Minibinder mutations against prefoldin subunit 6

The binder covered a patch of Chlorophyta prefoldin subunit 6 made up of a pair of short strands, their connecting loop and the neighbouring helices. All structures and effects described here came from a prediction model and may not reflect real binding.

Target sequence: MADPKLKALEQSLQAEADGLKSLEREGQRAQQAQQQFIQQQNENQMVLKELETLEDDNGVYKLVGPVLIKQDLVEARSNVKKRLELISGELSRIDSQLKNLSKEGQRKQQQGMKLQQELQRLQQSSRQ

Starting binder sequence: MNGDVYIARLKKDGNKFLLAVQKLDDKDKFNVYFGLNVDDTLVATNEEMTKEELKEYIEELKKKFSGKEENLPNLDKIFKLIDKQ

Structure prediction before any mutation:
């Protein structure tokens, strides 16, 4: 018959394993978002560079349905700079999120090792 | 009284570009925009071109943007639309 303590430890070990799997999925999603924001940062930095070097035959336009509407250059530069500030803030938040997930993962791995050692101890005692 | 705007979306080196073309019914020419596109914002040149000038311009773009599979079909579609005008 299964020892109730062994069963409880097995359930606790499974919960820690499930928690680690959940942290891994969250970390993967955070890394994907990070790559998207890095790409947006690169695109907006390139646009800002183009806006600072405009020649006489260049302009800024907004596509609204089938229509191109010429935009004010000063406002366009300001809007791109504001987007870059927002993107930088999101990248900082994701960096903190990834650091916290790493720390939480380490704690769950340590707890899982502790539970595995206790499970092995009880399994050896039960054989005797 | 101008025609519709036709658009080709292009990608190169991680950047997005947009070619926008509108027939100028009163001039027998096309208004042509080309440049960097982020979201709905386009930083572009703007030039009037004849049909022949625009066809040559599109062929130049095909050479510059041949590295991505989707670029050539996008340019071919707009080329065919222009040819019918």
């Amino acid at each position: 018959m299964a020892d109730p303590k062994l069963k409880a430890l097995e359930q606790s070990l499974q919960a820690e394993a499930d928690g680690l799997k959940s942290l891994e999925r969250e970390g993967q999603r955070a890394q994907q978002a990070q790559q998207q924001f890095i790409q947006q940062q690169n695109e907006n930095q390139m646009v800002l560079k183009e806006l600072e070097t405009l020649e006489d035959d260049n302009g800024v336009y907004k596509l609204v349905g089938p229509v191109l509407i010429k935009q004010d250059l000063v406002e366009a530069r300001s809007n791109v700079k504001k987007r870059l500030e927002l993107i930088s803030g999101e990248l900082s938040r994701i960096d903190s999120q990834l650091k916290n997930l790493s720390k939480e993962g380490q704690r769950k791995q340590q707890q899982g090792m502790k539970l595995q050692q206790e499970l092995q101890r009880l399994q050896q005692s039960s054989r005797q | 009284m101008n025609g519709d705007v036709y658009i080709a979306r292009l990608k190169k080196d991680g950047n997005k570009f947009l070619l926008a073309v509108q027939k100028l019914d009163d001039k027998d020419k096309f208004n042509v925009y080309f440049g960097l596109n982020v979201d709905d914002t386009l930083v572009a040149t703007n030039e009037e071109m004849t049909k022949e000038e625009l066809k040559e311009y599109i062929e130049e773009l095909k050479k510059k943007f041949s590295g991505k599979e989707e670029n050539l079909p996008n340019l071919d579609k707009i080329f065919k639309l222009i040819d019918k005008q």

At the start, binder residues D40, L42 and A44 made backbone hydrogen bonds to target L63, Y61 and G59, extending the target's sheet. Binder Y33 and L42 lay against target L68, while binder L36, V38 and V43 faced a target helix. Each mutant was made from, and compared with, the best design so far, called the working design. All mutations were in the binder.

When T41S+L42I+A44L was introduced, predicted binding weakened. Binder I42 kept the backbone bond to target Y61 but lost leucine's contact with L68. Binder L44 still touched Y61 but no longer bonded to target G59, and the salt bridge from binder K16 to target E43 also went. A few new contacts formed elsewhere, but the changed side-chain shapes may have fitted the strand pairing less well.

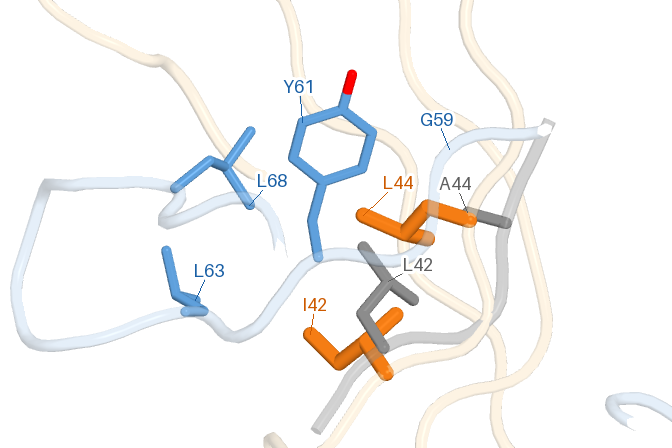
L42I and A44L near target G59, Y61, L63 and L68, with old side chains gray, new ones orange and target residues blue. Here and below, any dashes link polar atoms that lie close in one sampled model; a bond that most other predictions lack is treated as absent in the text.

After L36Q+V38S, the binder was predicted to hold the target far more loosely than the working design did, and the model could not place it reliably. Binder L36 had rested on target M46, and binder V38 on target E43 and V47. Putting two polar groups against this partly hydrophobic helix face was a plausible cause.

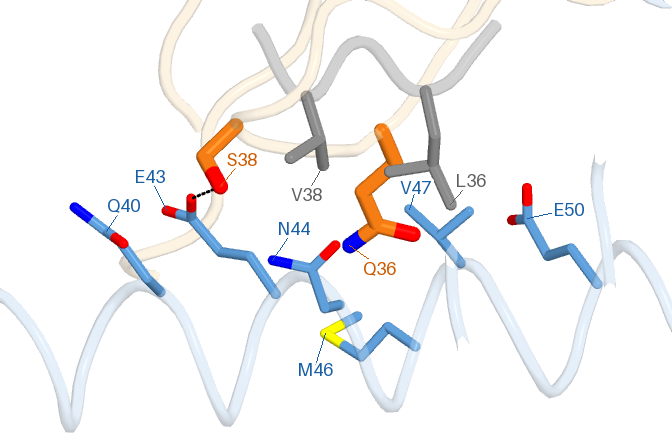
L36Q and V38S beside target E43, M46 and V47.

For K16R+T45Y, the model expected binding to stay about level. Arginine preserved the positive charge and the salt bridge to target E43. Binder T45 had only grazed the target, whereas tyrosine leaned on target D57 and hydrogen-bonded to the backbone at N58. These extra contacts at the rim brought no clear benefit, and the working design stayed as it was.

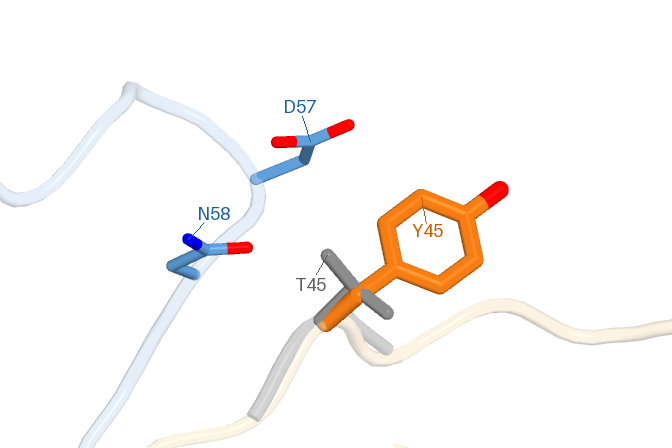
T45Y beside target D57 and N58.

Y33D+V43E greatly reduced predicted affinity and left the binding position uncertain. Binder Y33 had covered target Y61 and L68, and binder V43 had sat against target E50 and L51. Both became acids, which are costly to shield from water, and the new glutamate may also have been repelled by target E50. Either mutation could have been responsible.

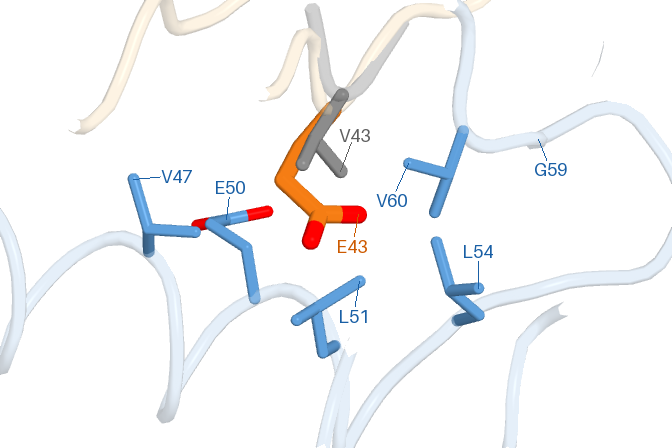
V43E laid onto the working design's pose, near target V47, E50 and L51.

With K11R+Y33F+N37I, the modelled hold on the target was tighter, and this mutant became the working design. Binder F33 covered target Y61 and L68 as tyrosine had, so the hydroxyl appeared dispensable. Binder I37 newly brushed target L63, position 11 had no stable target contact before or after, and the bridge from binder K16 to target E43 was lost. The contacts did not readily explain the gain.

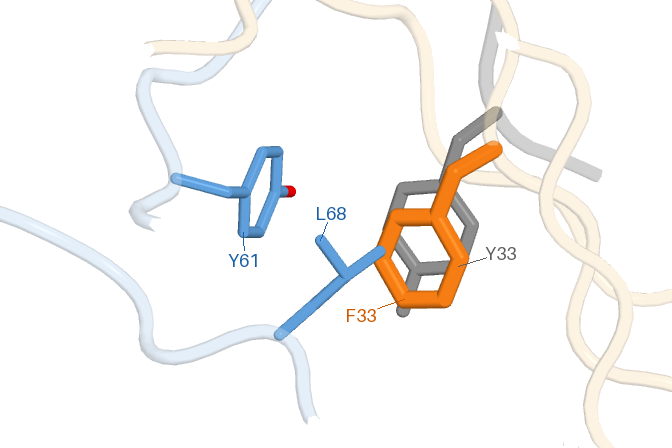
Y33F against target Y61 and L68.

When F33Y+L42F was introduced, predicted binding was essentially unchanged, and the mutations were not kept. Both positions still contacted target Y61 and L68, and binder F42 retained the backbone bond to Y61, although binder V5 slipped off target P66. This surface seemed to have room for an aromatic ring in place of leucine.

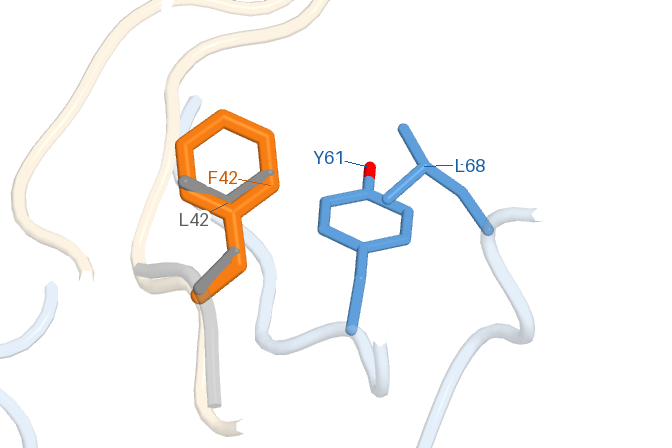
L42F against target Y61 and L68.

After V5I+L18M+F33R, the binder was expected to hold on about as tightly as the working design, which was retained. Binder R33 touched target Y61 but not L68, perhaps using its long hydrocarbon stem as a partial substitute for the ring. Binder I5 only skimmed target P66, where valine had packed, and position 18 stayed marginal to target L63. A new hydrogen bond from binder N46 to target Y61 may have offset the packing lost at binder I7 and A44.

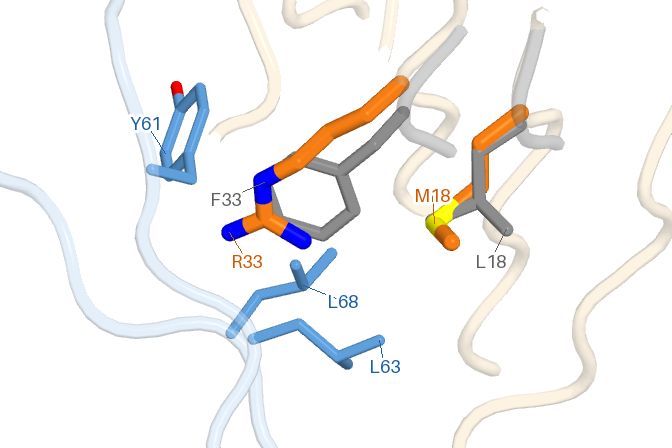
F33R and L18M near target Y61, L63 and L68.

For R9Y+L36Y+D39S, the model expected binding to fall sharply and found no dependable arrangement of the two chains. In the working design, binder L36 fitted against target M46 and V47, binder D39 formed a salt bridge with target R83, and binder R9 lay just within reach of target L63. Serine removed the charge pair, and tyrosine may have been a poor shape for position 36.

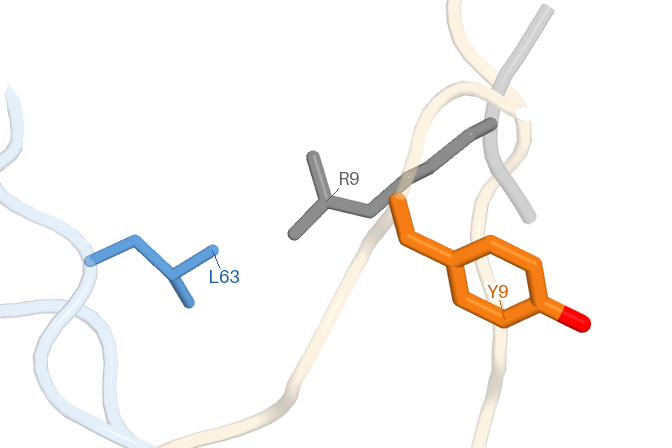
R9Y laid onto the working design's pose, near target L63.

L36N+D40E+L42M lowered predicted affinity. The shorter, polar binder N36 made only glancing contact with target V47 and E50, giving up leucine's packing on M46 and V47. Binder E40 kept the backbone bond to target L63 but no longer lay against K62. Since binder M42 reproduced leucine's contacts with target Y61 and L68, positions 36 and 40 were the likelier sources of the loss.

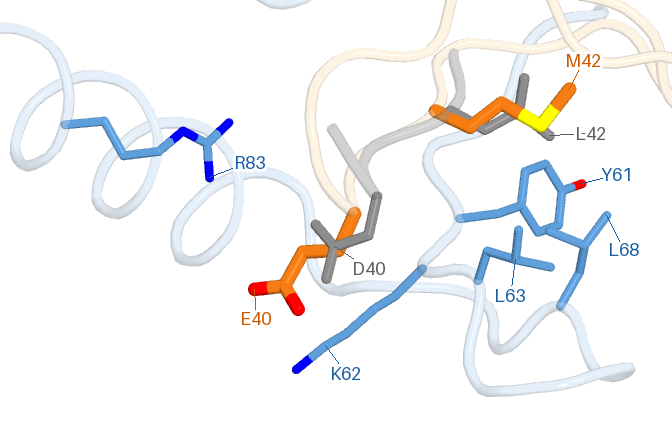
L42M and D40E near target Y61, K62, L63, L68 and R83.

With T41A+L42D, the computed hold was far looser and the binder's placement doubtful. Alanine lacked the hydroxyl with which binder T41 could hydrogen-bond to target R83. Aspartate put a charge where binder L42 had covered target Y61 and L68, and it is also a poor strand former, so the sheet pairing may have suffered too.

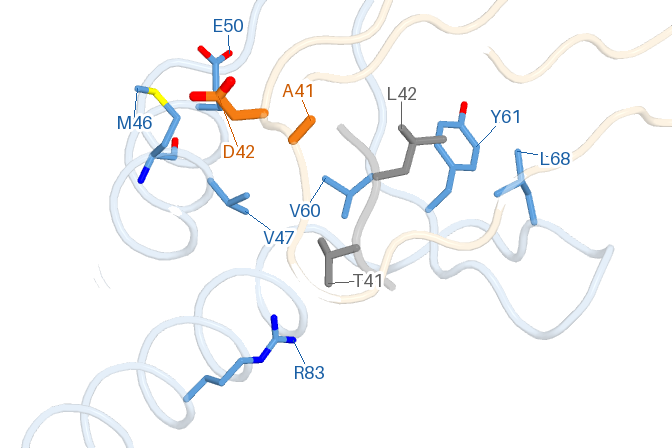
L42D and T41A laid onto the working design's pose, near target V47, Y61, L68 and R83.

When V5D+I7L was introduced, predicted binding stayed about the same, and the working design was unchanged. Binder V5 had touched target P66, but aspartate made no lasting contact. Binder L7 only grazed target L63, on which isoleucine had packed. These peripheral side-chain contacts apparently contributed little.

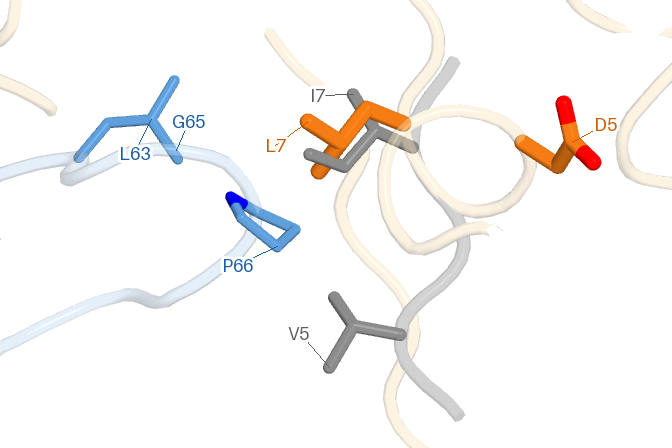
I7L and V5D near target L63, G65 and P66.

After F33D+L36M, the binder was predicted to hold on much more loosely, with no trustworthy bound structure. Binder F33 had lain on target Y61 and L68, and binder L36 on target M46 and V47. Methionine preserved the hydrophobic character, which made aspartate the stronger suspect: unlike tyrosine, phenylalanine or arginine at position 33, it offered little nonpolar surface. It was never tested alone, however.

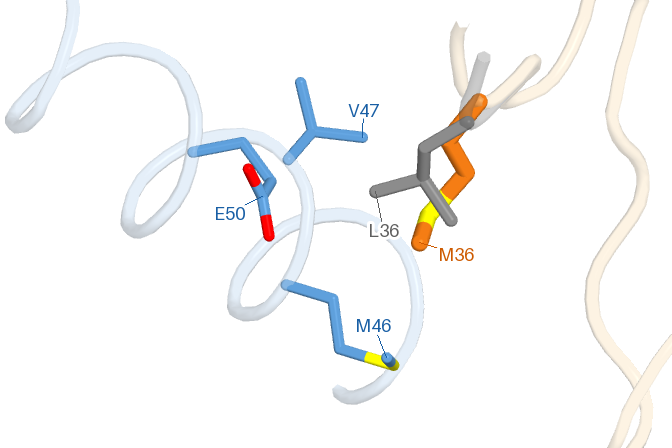
L36M beside target M46, V47 and E50.

For K16P+D40L+L42N, the model expected a large fall in binding and could not settle on a binding position. Asparagine replaced the hydrophobic contact of binder L42 with target Y61 and L68 by a polar group. Leucine removed the acid of binder D40 from beside the positively charged target K62. Binder K16 had only brushed target E43, but proline there could have disrupted the binder's own strand.

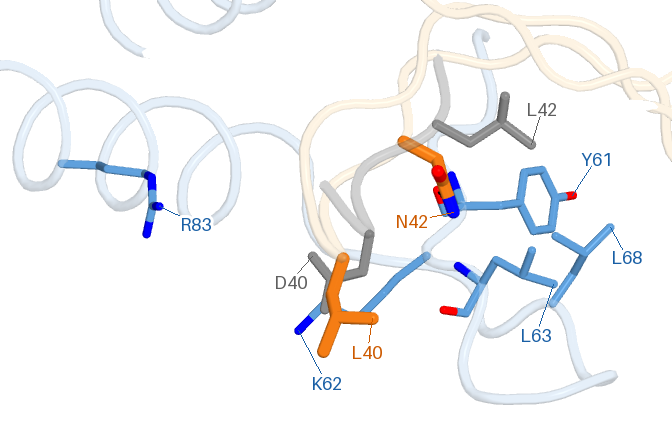
L42N and D40L near target Y61, K62, L63, L68 and R83.

G14R+D39N+A44G cut predicted affinity steeply, and the modelled complex was unreliable. Asparagine could not replace the salt bridge from binder D39 to target R83. Glycine removed the methyl group that binder A44 set against target Y61, and may have loosened the backbone bonded to target G59. Arginine also added bulk to a binder loop that had passed close to target Q39. The three effects could not be separated.

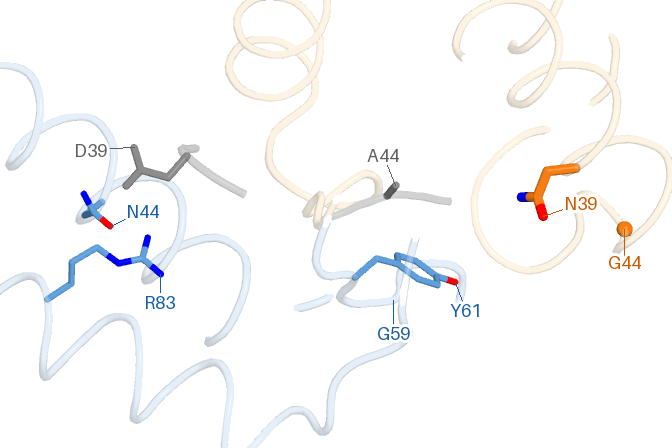
A44G and D39N laid onto the working design's pose, near target N44, G59, Y61 and R83.

With D4E+V38A, the modelled hold was far tighter, and this mutant became the working design. Binder E4 reached target P66, whereas aspartate had made no stable contact. Binder A38 kept valine's contacts with target E43 and V47, added N44, and formed a backbone hydrogen bond to target R83. Binder G14 bonded to target Q39, and binder K16 regained its salt bridge to target E43. The smaller side chain may have let the binder sit closer to the helices, though neither mutation was tested alone.

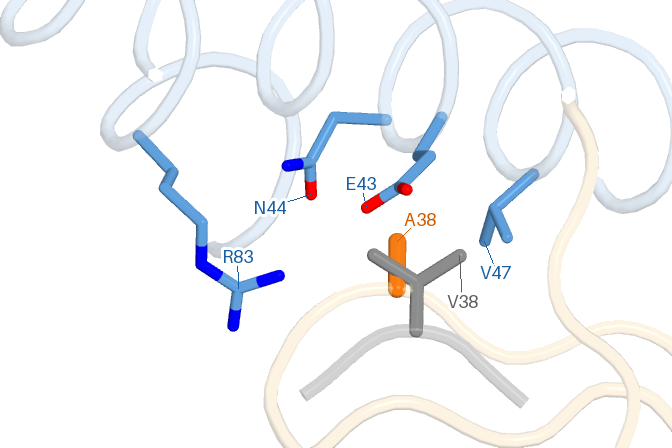
V38A among target E43, N44, V47 and R83.

When K16S+F17Y+E47K was introduced, predicted binding barely moved, and the mutant was not carried forward. Binder S16 stayed against target E43, with a hydrogen bond replacing the salt bridge, so a positive charge seemed optional there. Binder positions 17 and 47 had no consistent target contact before or after. Binder N15 gained contact with target M46, while binder L36 lost contact with target V47.

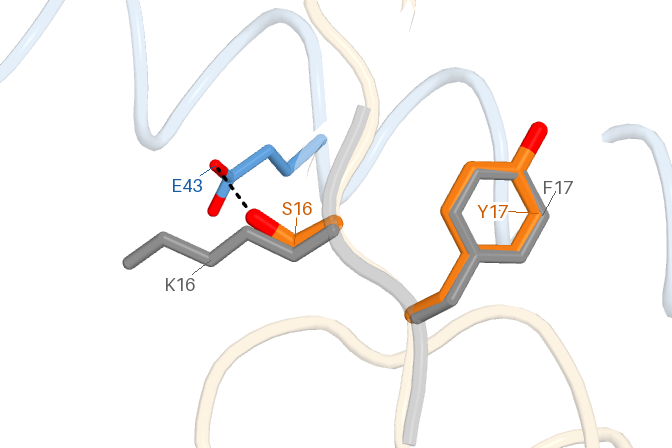
K16S and F17Y, with target E43.

After Y6L+K16S, the binder was expected to hold on far more loosely than the working design, and could not be placed with confidence. Serine again removed the salt bridge to target E43, but that had been tolerated alongside F17Y+E47K, so suspicion fell on Y6L. Binder Y6 had no stable target contact, and the interface did not explain the result. The tyrosine may have supported the binder's own fold.

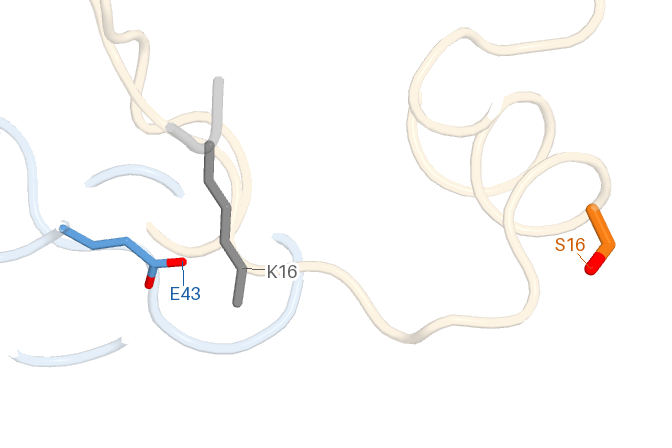
K16S laid onto the working design's pose, beside target E43.

The best design overall carried D4E+K11R+Y33F+N37I+V38A. It was predicted to bind far better than the starting design, with a confidently modelled interface.

Final binder sequence: MNGEVYIARLRKDGNKFLLAVQKLDDKDKFNVFFGLIADDTLVATNEEMTKEELKEYIEELKKKFSGKEENLPNLDKIFKLIDKQ

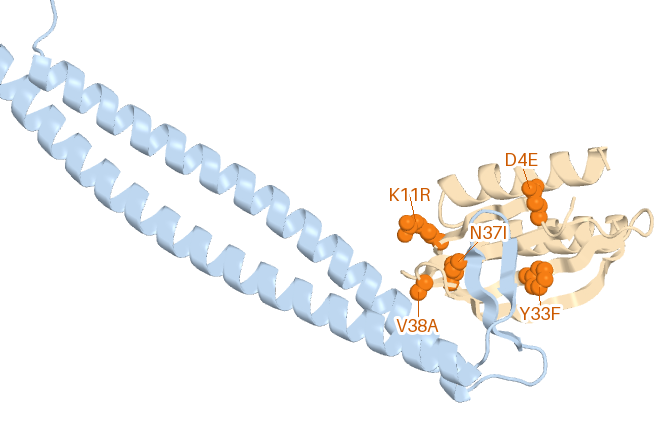
The final complex, with the target pale blue, the binder pale orange and side chains that differ from the start as orange spheres.

The predictions favored a binder that paired its backbone at positions 40, 42 and 44 with target L63, Y61 and G59, and covered target Y61 and L68 with sizeable nonpolar surfaces. Leucine or phenylalanine suited binder position 42, and an aromatic ring suited 33, where arginine was also tolerated. Against the target helix, the favored binder residues were leucine at 36, a small alanine at 38 and valine at 43. Target R83 was best met by binder D39, D40 and T41, with two negative charges and a hydroxyl. At the rim, binder E4 was part of the largest gain, while positions 5, 7, 16 and 45 accepted some variation.

The predictions argued against acids at binder positions 33, 42 and 43, small polar residues at 36 and 42, and removing the charge at 39 or 40. Every mutant that replaced binder L36, A44 or Y6 also fared worse. Because mutations always came in groups, these preferences remained inferences about the individual positions.